Biochemist: The target is a GntR family transcriptional regulator from Enterobacteriaceae, possibly just one domain of it.

Target sequence: MENKGVVKSNITLTELSSCTSRNKNVLNHLRTEILDQKYLLRTVLRIGEIAERLQVSATPVREALLQLVGEGLVDFEHQKGFAIKLRSARSIMELYKLSEAITTSHLSSMPTNEISELKGLTNVSLHSLPHDEAVKFVENIYFCIFDPKHYPESYRMISRIIACTHIVRREIFANKSNAEELVCIYQSINASLIGKNHKDAIIGFQKAYKSESKYIESAIISLATRHLI

Starting minibinder: MSKKEKQLEDILETAEGMKLILADYFEDILEQVEDVKERFEENGHVKIEEIESVIRDLGILKKIFNLYTEALIKKVEEYIKEN

How does the binder sit?

Structural biologist: It presents two helices. On the first, Leu20, Ile21 and Asp24 meet target Arg42, Tyr25 and Asp28 lie against the loop around target Ser88, and Gln32 and Asp35 reach target Arg90. The second lays Ile60, Lys63, Ile64, Leu67, Tyr68 and Ala71 along the target helix from Glu217 to Leu228. All these structures and binding effects come from prediction, not from laboratory measurement.

Biochemist: Is there any binding benefit from Leu20Phe + Lys63Asn?

Structural biologist: No predicted benefit, no harm. The ring at binder position 20 rests against target Lys80, whereas leucine touched Arg42, and Asn63 lies against target Ile221 as lysine did. Together the edits seem tolerated, but we keep the starting design.

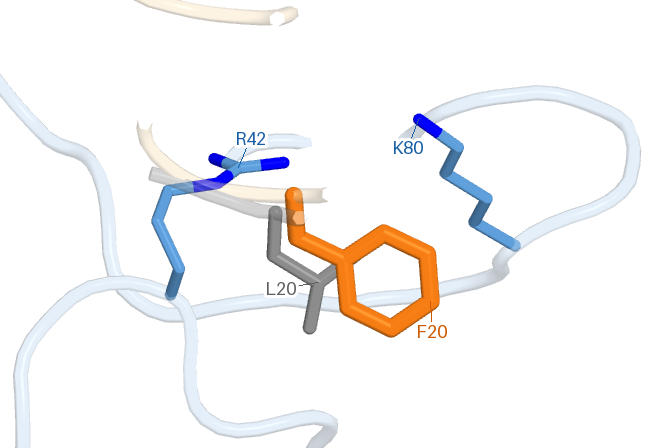
Leu20Phe near target Arg42 and Lys80, with the old side chain gray, the new one orange and target residues blue. Dashes in these pictures mark polar contacts in a single prediction; only those that persist from model to model count as bonds in the text.

Biochemist: After Leu20Met + Gln32Leu, does the binder bind more or less avidly?

Structural biologist: Much less avidly, the prediction suggests. The original residues touched target Arg42 and Arg90, but this mutant has no reliable placement, so I can't describe new contacts. Leucine may suit the charged surroundings of Arg90 poorly, though either edit could be responsible.

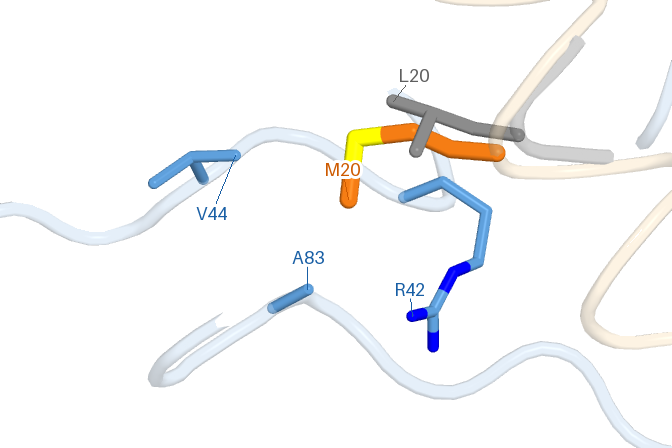
Leu20Met with target Arg42, Val44 and Ala83.

Biochemist: What happens to binding if we go with Leu67Ile?

Structural biologist: It's predicted to improve. Both side chains rest on target Thr225, and binder Thr14 now reaches target Leu228. Isoleucine is just as hydrophobic but branches nearer the backbone, which may seat the helices a little differently. This becomes the working design.

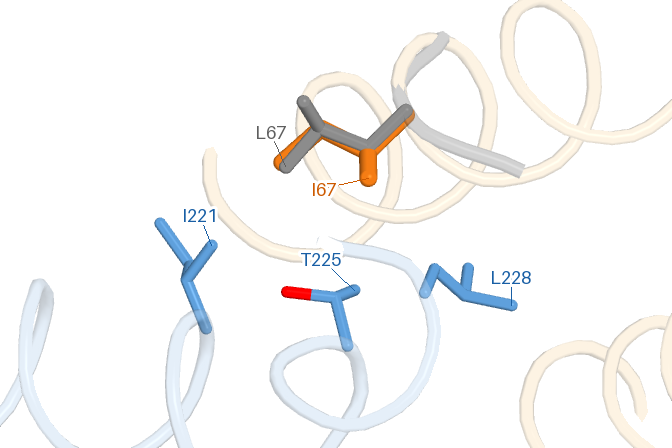
Leu67Ile with target Ile221, Thr225 and Leu228.

Biochemist: Does His45Lys bring any benefit?

Structural biologist: None. It's a predicted liability. Neither residue at this binder loop position makes lasting contact with the target. Yet binder Ile21, Ile60 and Ile64 lose their contacts with target Arg42, Ile221 and Thr225 respectively, while binder Asp24 picks up target Lys85. Any effect seems indirect, perhaps through the loop's influence on the helices.

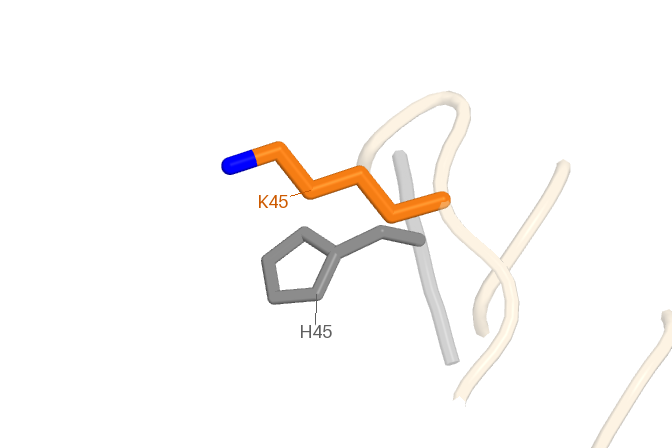
His45Lys, with no target residue close enough to be drawn.

Biochemist: With Leu20Ser, is binding more or less avid?

Structural biologist: Far less avid, as modelled. Leucine only grazes target Arg42 in the working design, and serine actually sits against it, while binder Ile64 loses target Thr225. Serine is less inclined to form a helix, which might matter, but the contacts don't explain so large a drop.

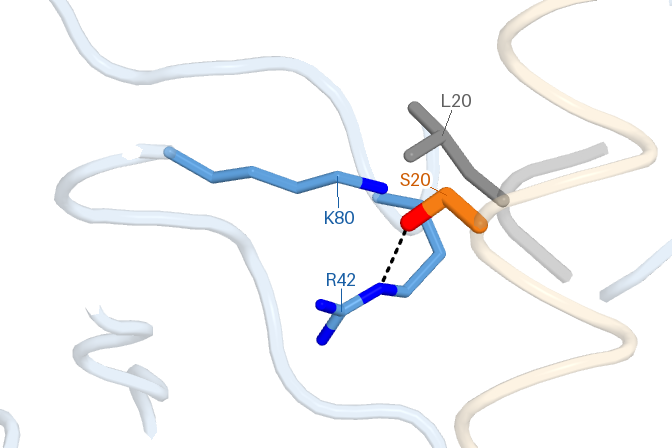
Leu20Ser with target Arg42 and Lys80.

Biochemist: What happens if we go with Ile60Asn?

Structural biologist: Predicted binding gets much weaker. Isoleucine lay against target Glu217 and Ile221, and with asparagine the binder has no dependable position on the target. I infer that this spot needs a hydrophobic side chain, since covering a polar amide costs it favorable contact with water.

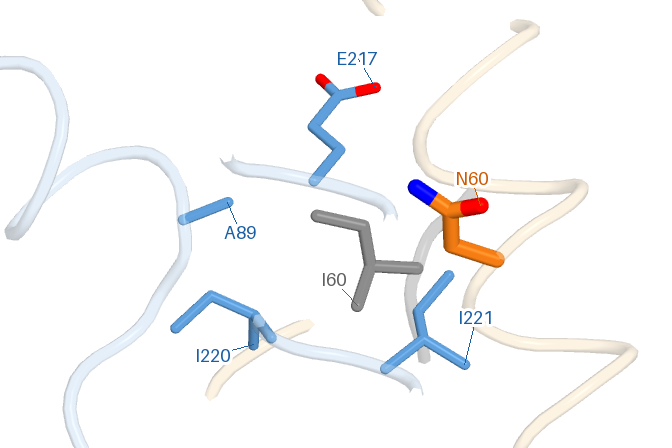
Ile60Asn with target Ala89, Glu217, Ile220 and Ile221.

Biochemist: Any binding benefit from Leu20Ser + Asp28Glu?

Structural biologist: None; the pair is a computed liability. Position 20 skims target Arg42 before and after. The longer Glu28 still touches target Ser88 but lacks aspartate's hydrogen bond. Binder Thr14, Arg56 and Ile60 also lose target Leu228, Ala89 and Ile221 respectively. Still, Leu20Ser alone fared worse, so we can't pin the decline on glutamate.

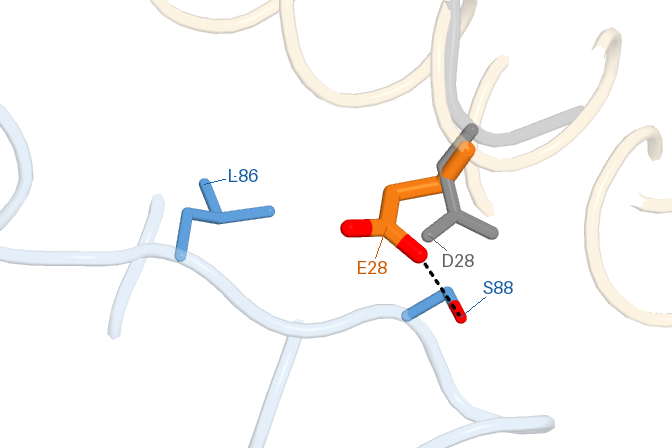
Asp28Glu with target Leu86 and Ser88.

Biochemist: After Asp35Glu, does it bind more or less avidly?

Structural biologist: Apparently neither; predicted binding looks unchanged. Both acids form a salt bridge with target Arg90, whose long, flexible side chain can presumably accommodate either reach. The working design keeps Asp35.

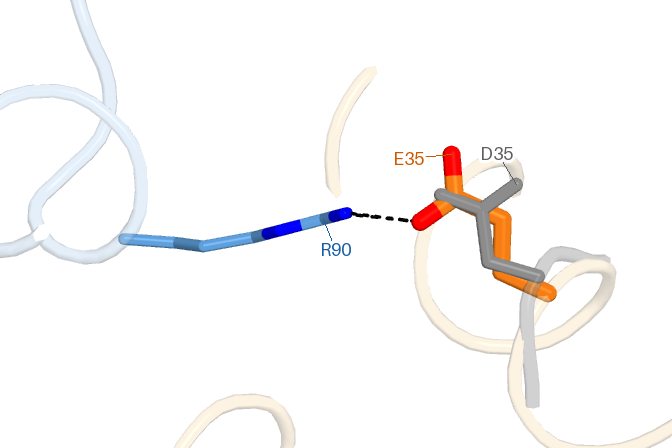
Asp35Glu with target Arg90.

Biochemist: And what does Ile67Leu + Ala71Asn do to binding?

Structural biologist: It gets weaker in the prediction. The two positions still touch target Thr225 and Leu228 respectively, but binder Thr14 loses Leu228 and binder Ile64 loses Thr225. Restoring leucine undoes the earlier favorable edit and could suffice to explain this, leaving asparagine's own effect uncertain.

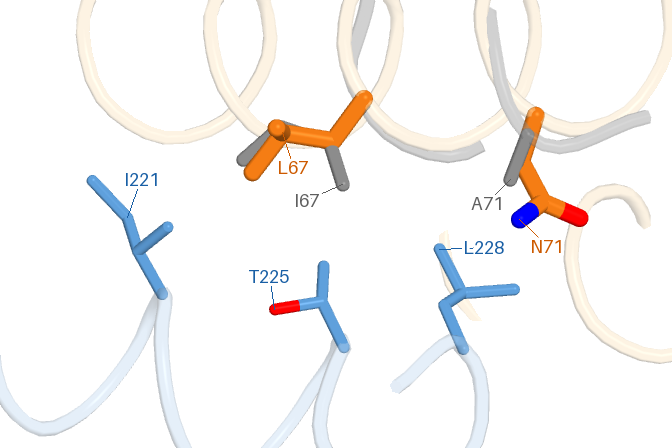
Ile67Leu + Ala71Asn with target Ile221, Thr225 and Leu228.

Biochemist: Is anything gained from Asp24Glu + Gln32Asp?

Structural biologist: Nothing. It's a severe predicted liability. Asp24 formed a salt bridge with target Arg42 while sitting near the like-charged target Glu77, and Gln32 lay against target Arg90. The mutant can't be placed with confidence. Both pairs that replace Gln32 fare this badly, which hints that glutamine matters, but neither isolates it.

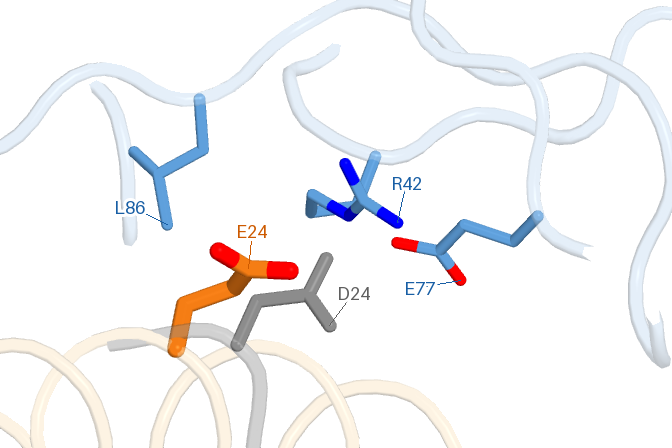
Asp24Glu with target Arg42, Glu77 and Leu86.

Biochemist: After Asp24Ala + Ser53Ala, is binding more or less avid?

Structural biologist: More avid, by the prediction. Ala24 still touches target Arg42, giving up the salt bridge but also the repulsion from target Glu77. Position 53 just brushes target Arg90 either way. Binder Ile21 gains target His227, while binder Tyr68 loses its hydrogen bond to that histidine and binder Ile64 loses target Thr225. Relieved repulsion or alanine's preference for helices could explain the gain, and I can't divide the credit. Both edits enter the working design.

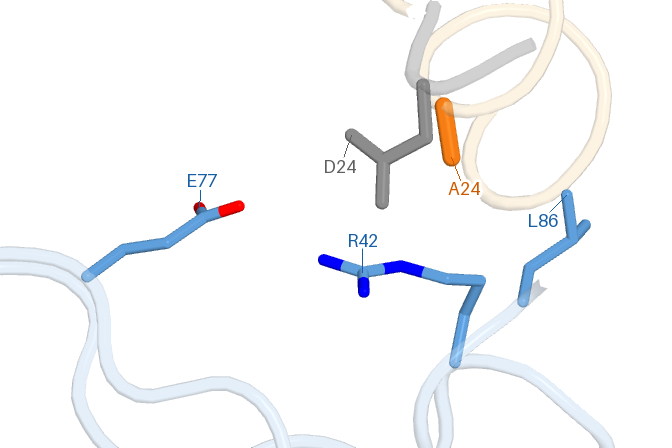
Asp24Ala with target Arg42, Glu77 and Leu86.

Biochemist: What happens if we go with Lys75Phe?

Structural biologist: Binding is expected to weaken. Lysine only just reached target Leu228, and phenylalanine finds no consistent partner. A hydrophobic ring probably gains little when left facing water, though the contacts say little about the decline.

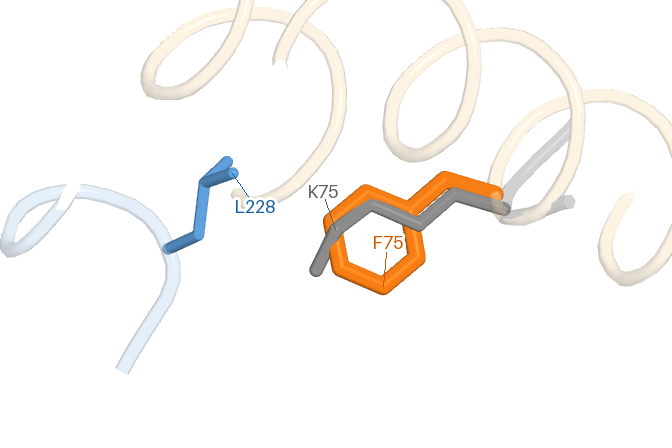
Lys75Phe with target Leu228.

Biochemist: Any binding benefit from Gly17Asn + Leu20Ser?

Structural biologist: Yes, a predicted benefit. Glycine hardly reached target His227, whereas Asn17 lies against it and forms a hydrogen bond. Position 20 stays at the fringe of target Arg42. Binder Thr14 loses target Leu228, and binder Tyr68 loses His227. Asparagine is the tempting explanation, given how poorly Leu20Ser fared alone, but that was before the two alanines came in, so neither edit is isolated here. The working design takes both.

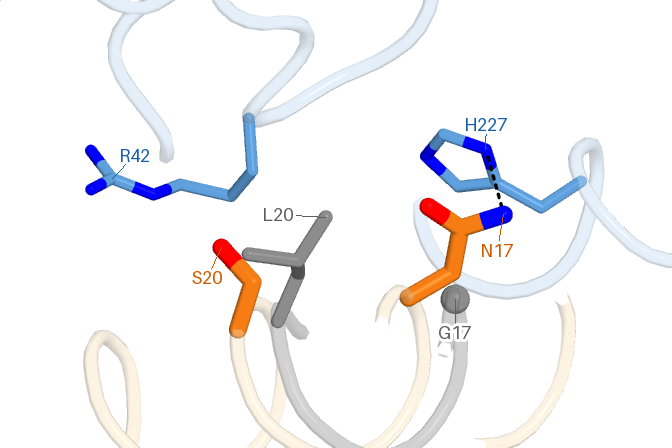
Gly17Asn + Leu20Ser with target Arg42 and His227.

Biochemist: After Asn17Arg, does it bind more or less avidly?

Structural biologist: Less avidly, the model indicates. Arginine still touches target His227, reaches Leu40 and hydrogen-bonds to the backbone of Leu41. But the hydrogen bond to His227 goes, and binder Ile21 loses both Leu41 and His227. The long side chain seems to make its new contacts at its neighbor's expense.

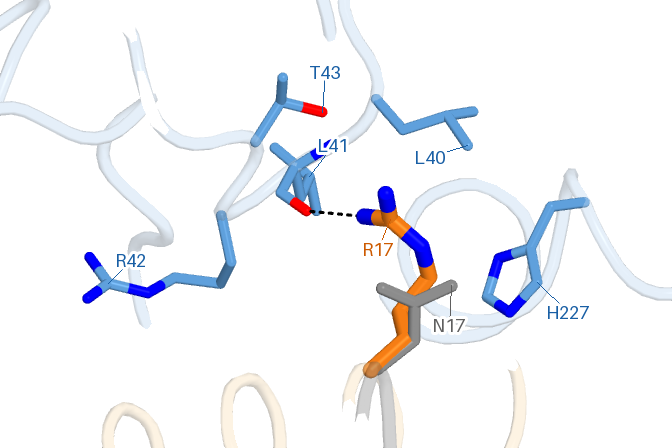
Asn17Arg with target Leu40, Leu41, Arg42, Thr43 and His227.

Biochemist: What happens to binding with Tyr68Leu?

Structural biologist: It's predicted to get far weaker. Leucine still touches target Thr225 and Leu228 but has no hydroxyl to supply tyrosine's hydrogen bond to the backbone of target Ala224. Binder Asn17 also loses His227, hydrogen bond included, and binder Ile21 loses Leu41. New contacts from binder Asn17, Ser20 and Ile64, to target Leu228, Arg42 and Thr225 respectively, don't compensate. Tyrosine's ring and hydroxyl probably hold this end of the interface in register.

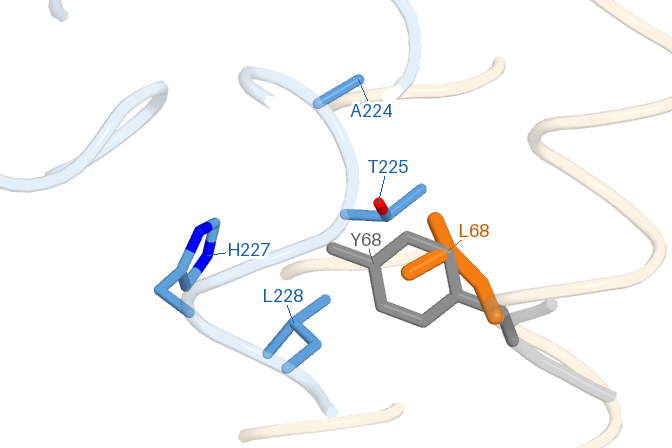
Tyr68Leu with target Ala224, Thr225, His227 and Leu228.

Biochemist: Is there any benefit from Ala71Ser?

Structural biologist: No benefit and no harm are predicted. Both small side chains rest against target Leu228, so there seems to be room for the added hydroxyl. Ala71 stays.

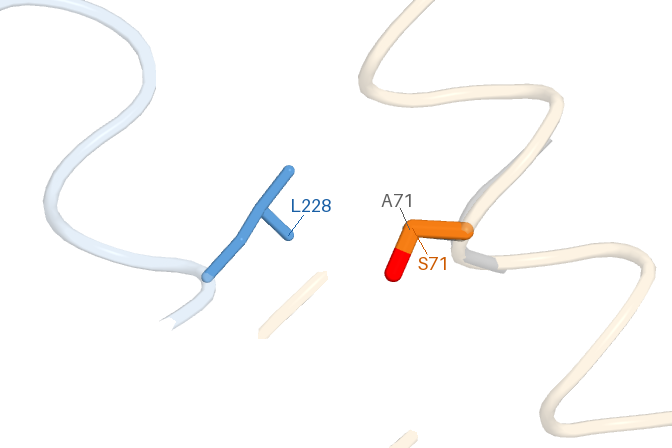
Ala71Ser with target Leu228.

Biochemist: Which design comes out best overall?

Structural biologist: The one carrying Gly17Asn + Leu20Ser + Asp24Ala + Ser53Ala + Leu67Ile. It's predicted to bind far better than the starting design, with a confidently modelled interface.

Final sequence: MSKKEKQLEDILETAENMKSILAAYFEDILEQVEDVKERFEENGHVKIEEIEAVIRDLGILKKIFNIYTEALIKKVEEYIKEN

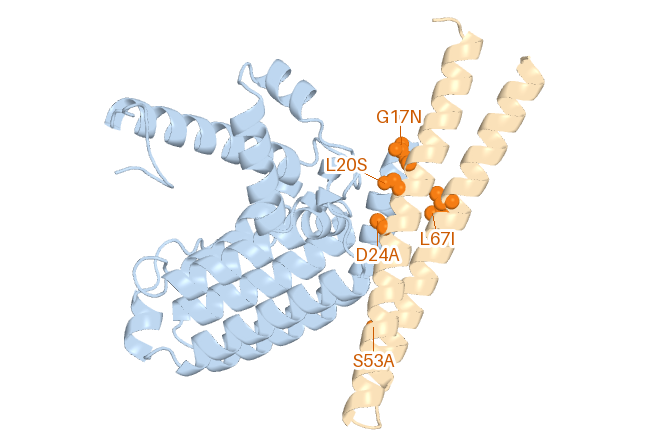
The whole final complex, with the target pale blue, the binder pale orange and side chains that differ from the start as orange spheres.

Biochemist: So what does this target want from a binder?

Structural biologist: The predictions favor hydrophobic side chains along the target helix from Glu217 to Leu228, supported by well-placed hydrogen bonds. On the binder's second helix, the clearest preferences are Ile60 against target Ile221, isoleucine over leucine at 67 against Thr225, and Tyr68 bonded to the backbone of Ala224. Alanine or serine suits position 71.

On the first helix, they favor a compact polar Asn17 beside target His227 over arginine, and an acid of either length at 35 facing target Arg90. Alanine at 24, between target Arg42 and Glu77, is favored together with Ala53. Binder Ile21, Tyr25, Asp57 and Ile64 also carry the modelled interface, with Tyr25 and Asp57 hydrogen-bonding to the backbone of target Ala89, but they are never varied. Evidence for keeping Asp28 and Gln32 is only indirect.

The predictions argue against asparagine at binder position 60, leucine at 68, phenylalanine at 75 and lysine at loop position 45. They also warn against treating Ser20 as helpful in itself: it's costly alone in an earlier design, and part of a gain only alongside Asn17 and the two new alanines.